Client: Here is my target, an Archease domain-containing protein from Actinomycetes: MERRPARGHRNIPHTADVRIEAWAPDREGCVAEAVTALVDTFVDTTGAAADGETDFRVPPGADADLLVGVLDEVIFRMETAGELPLETEVRAAGDGGLAVRWRTTGTDAVELVGAVPKAVSLHELCFAAESAGWRCAVTLDV

And my starting minibinder, 63 residues long: HVGIYELTLILSDGKELLKKPVDVESEEMLELTKKHFETRAEKYRKHAEEQGLKLNASFKKIN

The predicted pose of the binder on its target:
């Protein structure tokens, strides 16, 4: 075993952020693509098959609030239930929120291959309609 | 520039769900960041209580 020298220095460890981008012809499709992008940063989904299903609502809010709410739920369910979305359907709810349906797999059924996200960052968050459809860019705290 | 805030979510069994500094650039960003953190914390607190655990949530300026 190596012992620590009487003099020394070190870098303090920190987590590098990960940034995702997603796009689609409409807002709801863009949110669905963002979920896929988030999962793909840290999960190898090759050959994975969904064995569960869940749905949830995101309450009314600005477009950015809706996007963040869905992405927060990915992290929340991963951490609390060991669930990961493999397929995402997003619909506008009548109240200005979103209705989301996931087909899921367990974290124990897949290989984790990247830094596991802990939070969605609001820093440099982009989500808007553009000339060719909707686009978002999101930073993840990992 | 408002300051750097440390956001923490730590379960009573020692699991760190979040511990990271955030550079808050404006009062508007502070308000949004705090609202986002509080919404997340409430979801995790509710889940923790269902599992017989407690959540320690902290939103503190460190700069």
């Amino acid at each position: 075993m190596e012992r620590r020298p009487a003099r020394g220095h070190r870098n303090i460890p920190h987590t590098a952020d990960v940034r995702i981008e997603a796009w689609a012809p409409d807002r709801e499709g863009c949110v669905a693509e963002a979920v896929t992008a988030l999962v793909d940063t840290f999960v190898d989904t090759t050959g994975a098959a969904a064995d569960g299903e869940t749905d949830f609502r995101v309450p009314p809010g600005a477009d950015a609030d809706l996007l963040v709410g869905v992405l927060d739920e990915v992290i929340f369910r991963m951490e609390t239930a060991g669930e990961l979305p493999l397929e995402t359907e997003v619909r506008a709810a009548g109240d200005g929120g979103l209705a989301v349906r996931w087909r899921t797999t367990g974290t124990d059924a897949v290989e984790l291959v990247g830094a596991v996200p802990k939070a969605v960052s609001l820093h440099e968050l982009c989500f808007a309609a553009e000339s060719a459809g909707w686009r978002c860019a999101v930073t993840l705290d990992v | 520039h408002v300051g750097i805030y440390e956001l923490t979510l730590i379960l009573s069994d020692g699991k760190e769900l979040l511990k990271k500094p955030v550079d808050v650039e404006s009062e508007e960003m502070l308000e949004l960041t705090k609202k986002h953190f509080e919404t997340r914390a409430e979801k995790y607190r509710k889940h923790a209580e269902e599992q017989g655990l407690k959540l320690n949530a902290s939103f503190k300026k460190i700069n």

Where do they meet?

Consultant: The binder's first helix lays His36, Arg40, Lys43, Tyr44 and His47 across the target's helical residues from Val68 to Thr80 and the nearby stretch from Lys118 to Leu122. On the binder's second strand, Lys20 reaches target Asp17 and Asp141. All structures and outcomes here are computed, not measured.

Client: Binder Tyr44 rests against target Phe76 and Thr80 and hydrogen-bonds to Glu79. Is Y44G worth it?

Consultant: Probably not; binding is predicted to fall. Glycine only grazes target Phe76, and new contacts elsewhere apparently cannot make up for the missing ring.

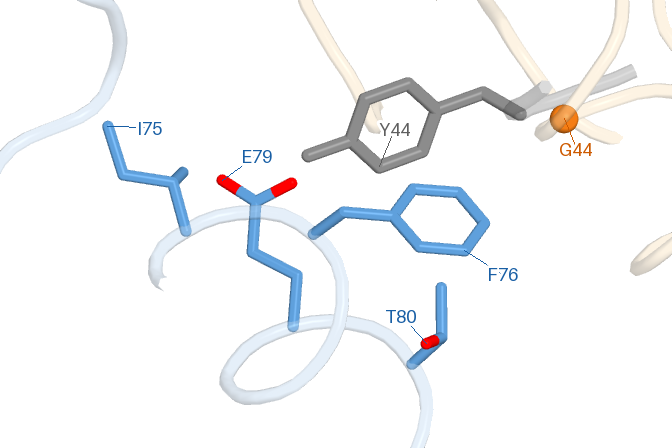
Y44G, with the old side chain gray, the new residue orange, and target Ile75, Phe76, Glu79 and Thr80 blue. Here and below, any dashes link polar atoms that lie close in one sampled model; the text follows the consensus of the predictions, so the two can differ.

Client: Give a verdict on Y44Q, replacing the same tyrosine: tighter, looser or the same?

Consultant: Looser, by prediction. Glutamine still meets target Phe76 and bonds to Glu79, but loses Thr80. The hydrogen bond seems insufficient without the ring's broad surface.

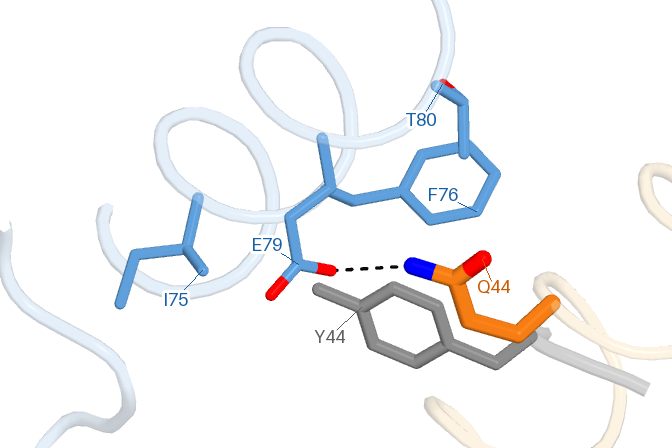
Y44Q beside target Ile75, Phe76, Glu79 and Thr80.

Client: Thr33, on the binder helix, just brushes target Leu122. Is T33V a poorer binder than the parent, our best design so far?

Consultant: Yes, it is predicted to be poorer. Valine settles against target Leu122 and binder Met29 reaches target His123, so the contacts do not explain the decline.

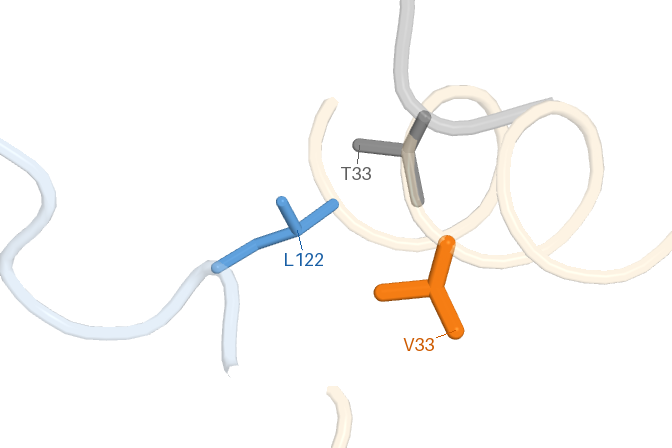
T33V beside target Leu122.

Client: Binder His36 touches target Val68, Val120 and Leu122 and hydrogen-bonds to Asp72. How would H36L affect complex formation?

Consultant: It is predicted to be disfavoured. Leucine contacts target Val68, Asp72 and Leu122, but loses Val120 and the hydrogen bond. That probably outweighs new salt bridges from binder Arg40 and Lys43 to target Asp72.

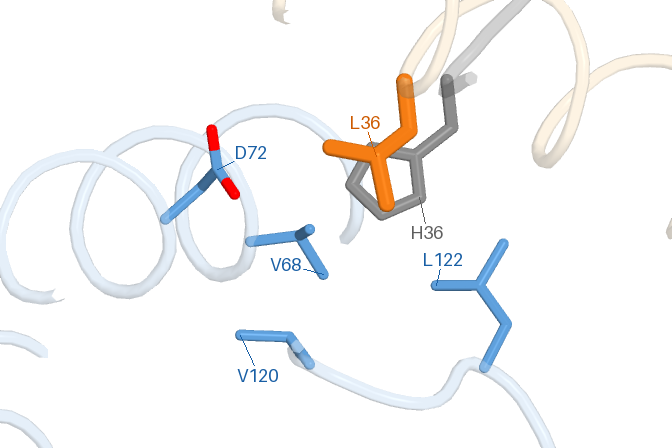
H36L among target Val68, Asp72, Val120 and Leu122.

Client: Back to the tyrosine over target Phe76 and Thr80. Might Y44K bind more poorly?

Consultant: Yes, much poorer binding is expected. No reliable binding arrangement emerges. A flexible, charged chain is presumably a poor substitute for an aromatic ring, even near target Glu79.

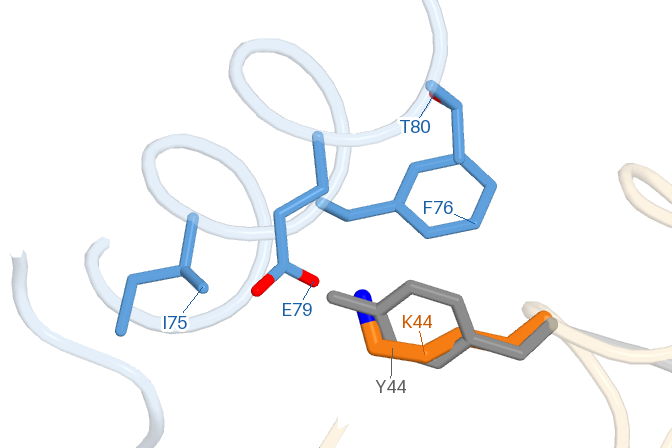
Y44K laid onto the parent's pose, beside target Ile75, Phe76, Glu79 and Thr80.

Client: Binder Arg40 lies against target Asp72 and Ala119 and hydrogen-bonds to the Lys118 backbone. What is R40K likely to do to binding?

Consultant: It is predicted to diminish it. Lysine scarcely reaches target Lys118, and binder His36 loses its bond to target Asp72. Positive charge alone apparently cannot reproduce arginine's contacts.

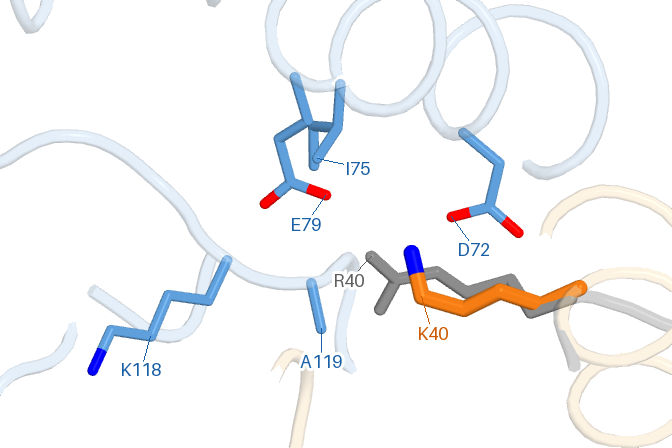
R40K near target Asp72, Lys118 and Ala119.

Client: Binder Lys43 forms a salt bridge with target Glu73 and leans on Phe76. Is K43G worth making?

Consultant: Probably not; binding is predicted to fall sharply, and the binder cannot be placed with confidence. Glycine removes both the charge and the packing surface, and may also loosen the helix.

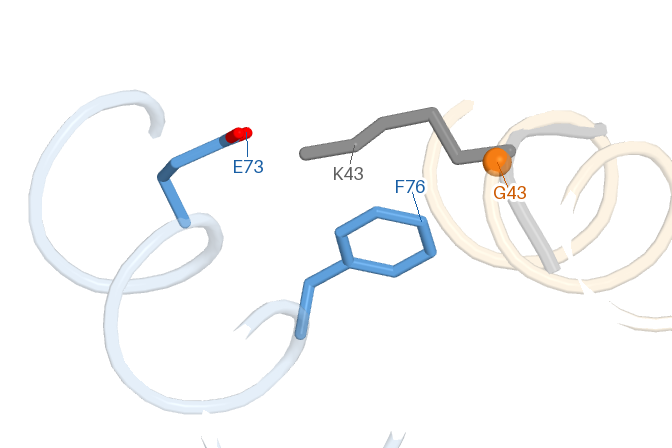
K43G laid onto the parent's pose, beside target Glu73 and Phe76.

Client: Glu25, in a binder loop, only skims target His123. Your verdict on E25D?

Consultant: Tighter, by prediction, so this becomes the parent. The shorter aspartate has no steady target contact, which leaves the gain unexplained.

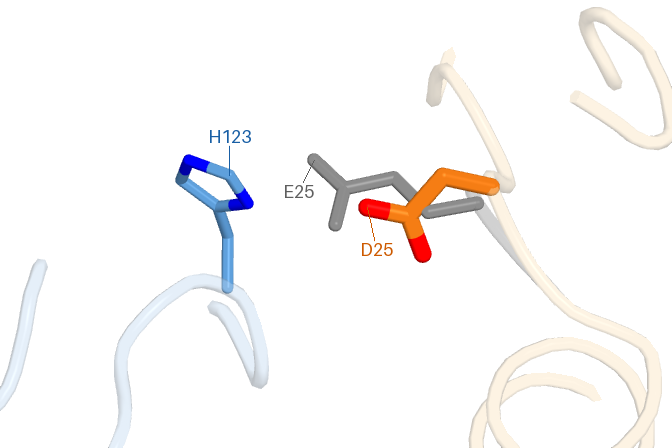
E25D near target His123.

Client: The next step combines L17R, K20N and R40A. Binder Leu17, on the second strand, grazes target Glu79 and Lys118. Binder Lys20 pairs with target Asp17 and Asp141, and binder Arg40 bonds to the target backbone. Is this variant poorer than the parent?

Consultant: Yes, it is predicted to be far poorer. There is no dependable pose to inspect, and this step cannot assign blame among the edits.

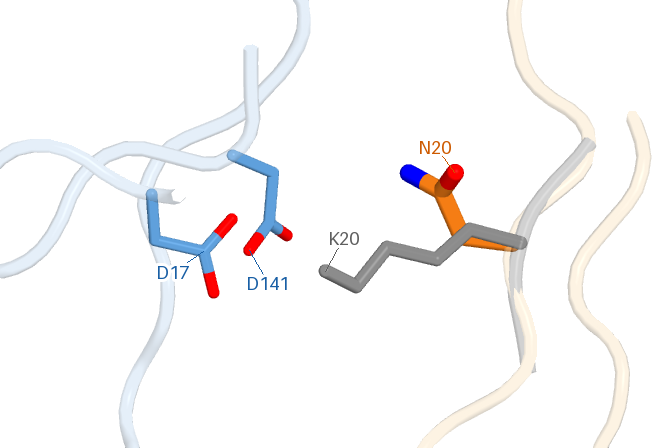
K20N in the combined variant, laid onto the parent's pose near target Asp17 and Asp141.

Client: Predict the outcome of K20N alone, giving up those salt bridges to the target's aspartates.

Consultant: Complex formation is predicted to be strongly favoured, and K20N joins E25D in the parent. Asparagine sits against target Lys118 and Asp141, hydrogen-bonding to the latter. Binder Leu18 now meets target Lys118, and binder Pro21 meets target His14. A shorter, neutral side chain may let the strand settle closer. The previous step's loss therefore probably involves L17R, R40A or both.

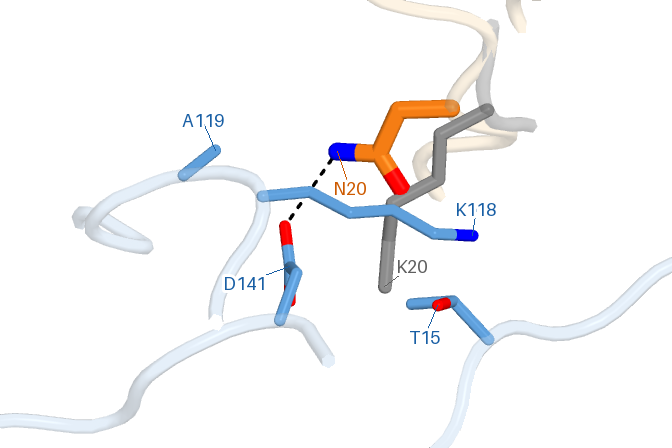
K20N, with the old binder laid onto the new pose, beside target Thr15, Lys118, Ala119 and Asp141.

Client: Leu7, on the binder's first strand, has no lasting contact with the target. Might L7R bind more poorly?

Consultant: Yes, poorer binding is expected. Arginine makes a salt bridge to target Asp141, but binder Asn20 loses its hold on that residue, and binder Pro21 leaves target His14. The trade appears unfavourable in this parent.

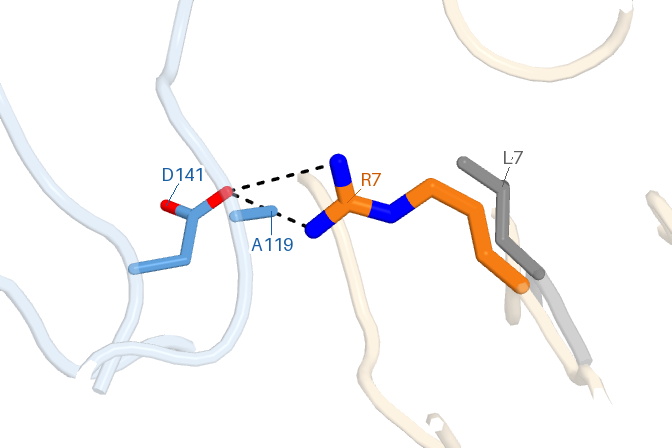
L7R beside target Ala119 and Asp141.

Client: What are L7R, L11F and R40V likely to do together? Neither first-strand leucine steadily touches the target, while binder Arg40 contacts target Asp72, Lys118 and Ala119.

Consultant: They are predicted to enhance binding, and all three enter the parent. Binder Arg7 again takes over target Asp141 from binder Asn20. Binder Phe11 makes no steady contact, and Val40 only brushes target Asp72. Meanwhile, binder Lys15 gains a salt bridge to target Glu79, binder Leu17 rests against that glutamate, and binder Leu18 reaches target Ala119.

The smaller valine may make room for these contacts. Since L7R alone fares worse, the gain seems to need L11F, R40V or both, but their effects cannot be separated.

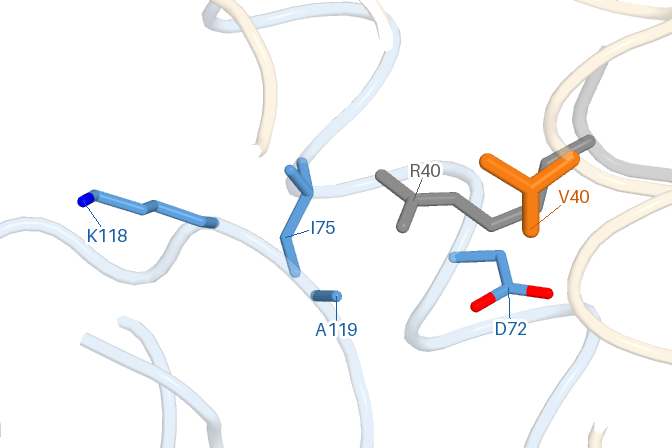
R40V near target Asp72, Ile75, Lys118 and Ala119.

Client: Are P21S, H36Y and H47N worth making together? Binder Pro21, on the second strand, skims target Thr15. Binder His36 contacts target Val68, Asp72 and Val120, and binder His47 covers target Phe76 and Thr80.

Consultant: Probably not; a large fall in binding is predicted. Serine has no steady contact, and binder Leu17 leaves target Glu79. Yet tyrosine keeps the hydrogen bond to target Asp72, and asparagine still touches Phe76 and Thr80. The contacts neither explain so large a loss nor single out an edit.

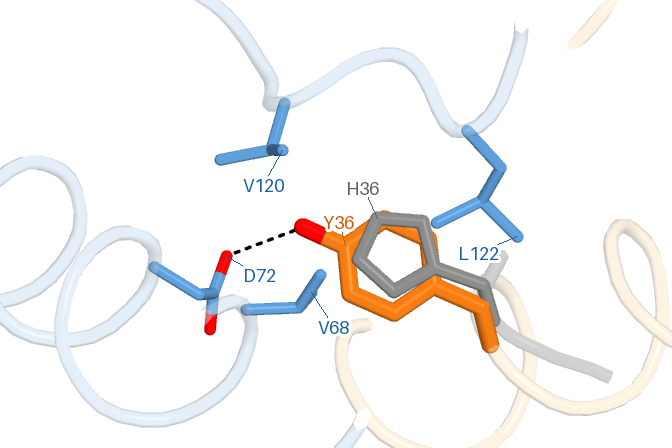
H36Y among target Val68, Asp72, Val120 and Leu122.

Client: Tighter, looser or the same with L17K, L18F and H36F? Binder Leu17 lies on target Glu79, binder Leu18 on target Lys118 and Ala119, and binder His36 bonds to target Asp72.

Consultant: Much looser, by prediction, and the pose shifts. The new lysine pairs with target Glu79 and bonds to the Lys118 backbone, but binder Lys15 loses its salt bridge. Binder Phe18 has no steady contact, and Phe36 packs without a hydrogen bond. Any of these changes could contribute.

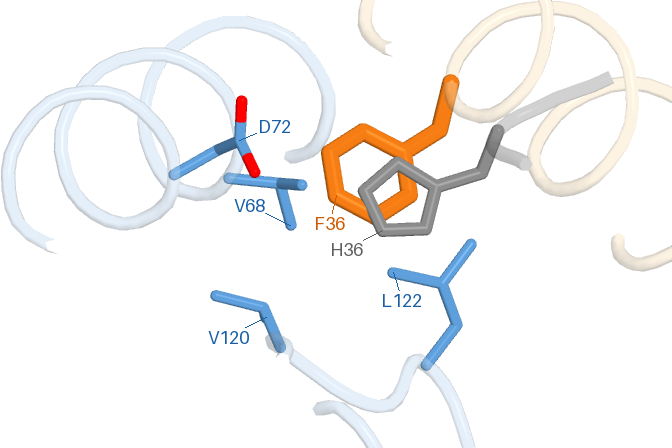
H36F among target Val68, Asp72, Val120 and Leu122.

Client: Is H36N alone poorer than the parent, whose histidine touches target Val68, Asp72 and Val120?

Consultant: Yes, it is modelled as a poorer binder. Asparagine keeps the hydrogen bond to target Asp72 but loses the packing. Leucine has the opposite shortcoming, which suggests this position needs both.

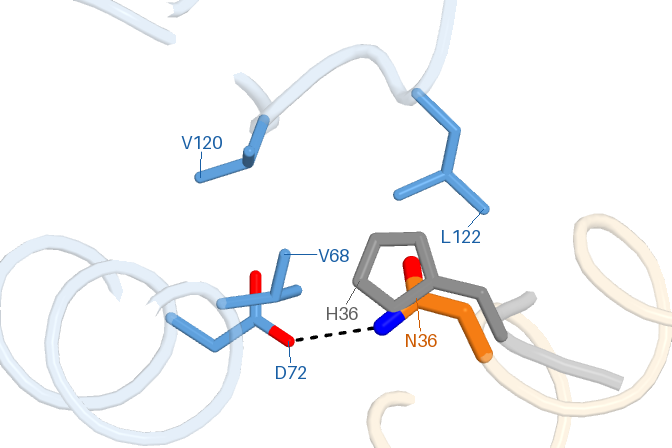
H36N among target Val68, Asp72, Val120 and Leu122.

Client: Binder Leu18 nestles against target Lys118 and Ala119. Predict the outcome of L18Q.

Consultant: Complex formation is predicted to be disfavoured. Glutamine keeps only a glancing contact with target Ala119. Its polar amide probably suits alanine's methyl group and lysine's hydrocarbon stem less well than leucine does.

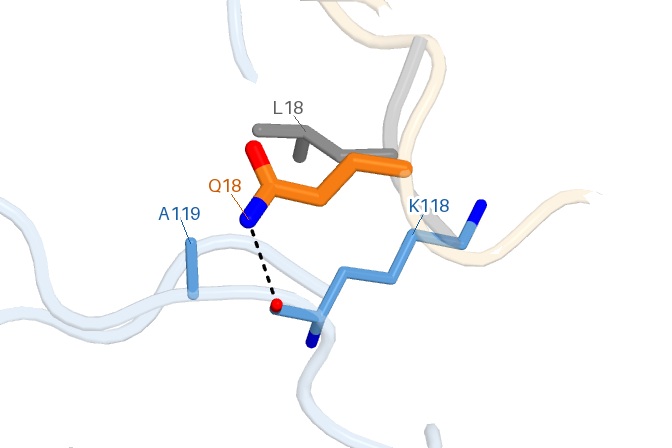
L18Q beside target Lys118 and Ala119.

Client: Which design ranks best overall?

Consultant: The one carrying L7R, L11F, K20N, E25D and R40V: HVGIYERTLIFSDGKELLKNPVDVDSEEMLELTKKHFETVAEKYRKHAEEQGLKLNASFKKIN

It is predicted to bind far better than the start, with a confidently modelled interface.

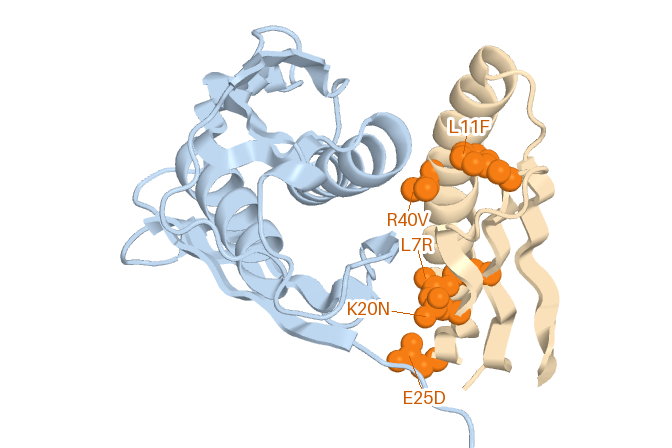
The whole final complex, with the target pale blue, the binder pale orange and side chains that differ from the start as orange spheres.

Client: So what does this target want from a binder?

Consultant: On the binder helix, the predictions favour aromatic Tyr44, alongside His47, over target Phe76 and Thr80, and a long, positive Lys43 beside target Glu73. At binder position 36 they favour histidine, which both packs against target Val68 and Val120 and hydrogen-bonds to Asp72.

Outside the helix, they favour a nonpolar binder Leu18 against target Lys118 and Ala119, with short, neutral asparagine at binder position 20 and aspartate at 25. The best design also sets binder Lys15 and Leu17 against target Glu79, and binder Arg7 against target Asp141, though that arginine comes out ahead only together with L11F and R40V.

The predictions argue against removing the ring at binder position 44, stripping the side chain from 43, putting lysine at 40, or sacrificing either packing or hydrogen bonding at 36. They also suggest judging any new salt bridge by the contacts it displaces.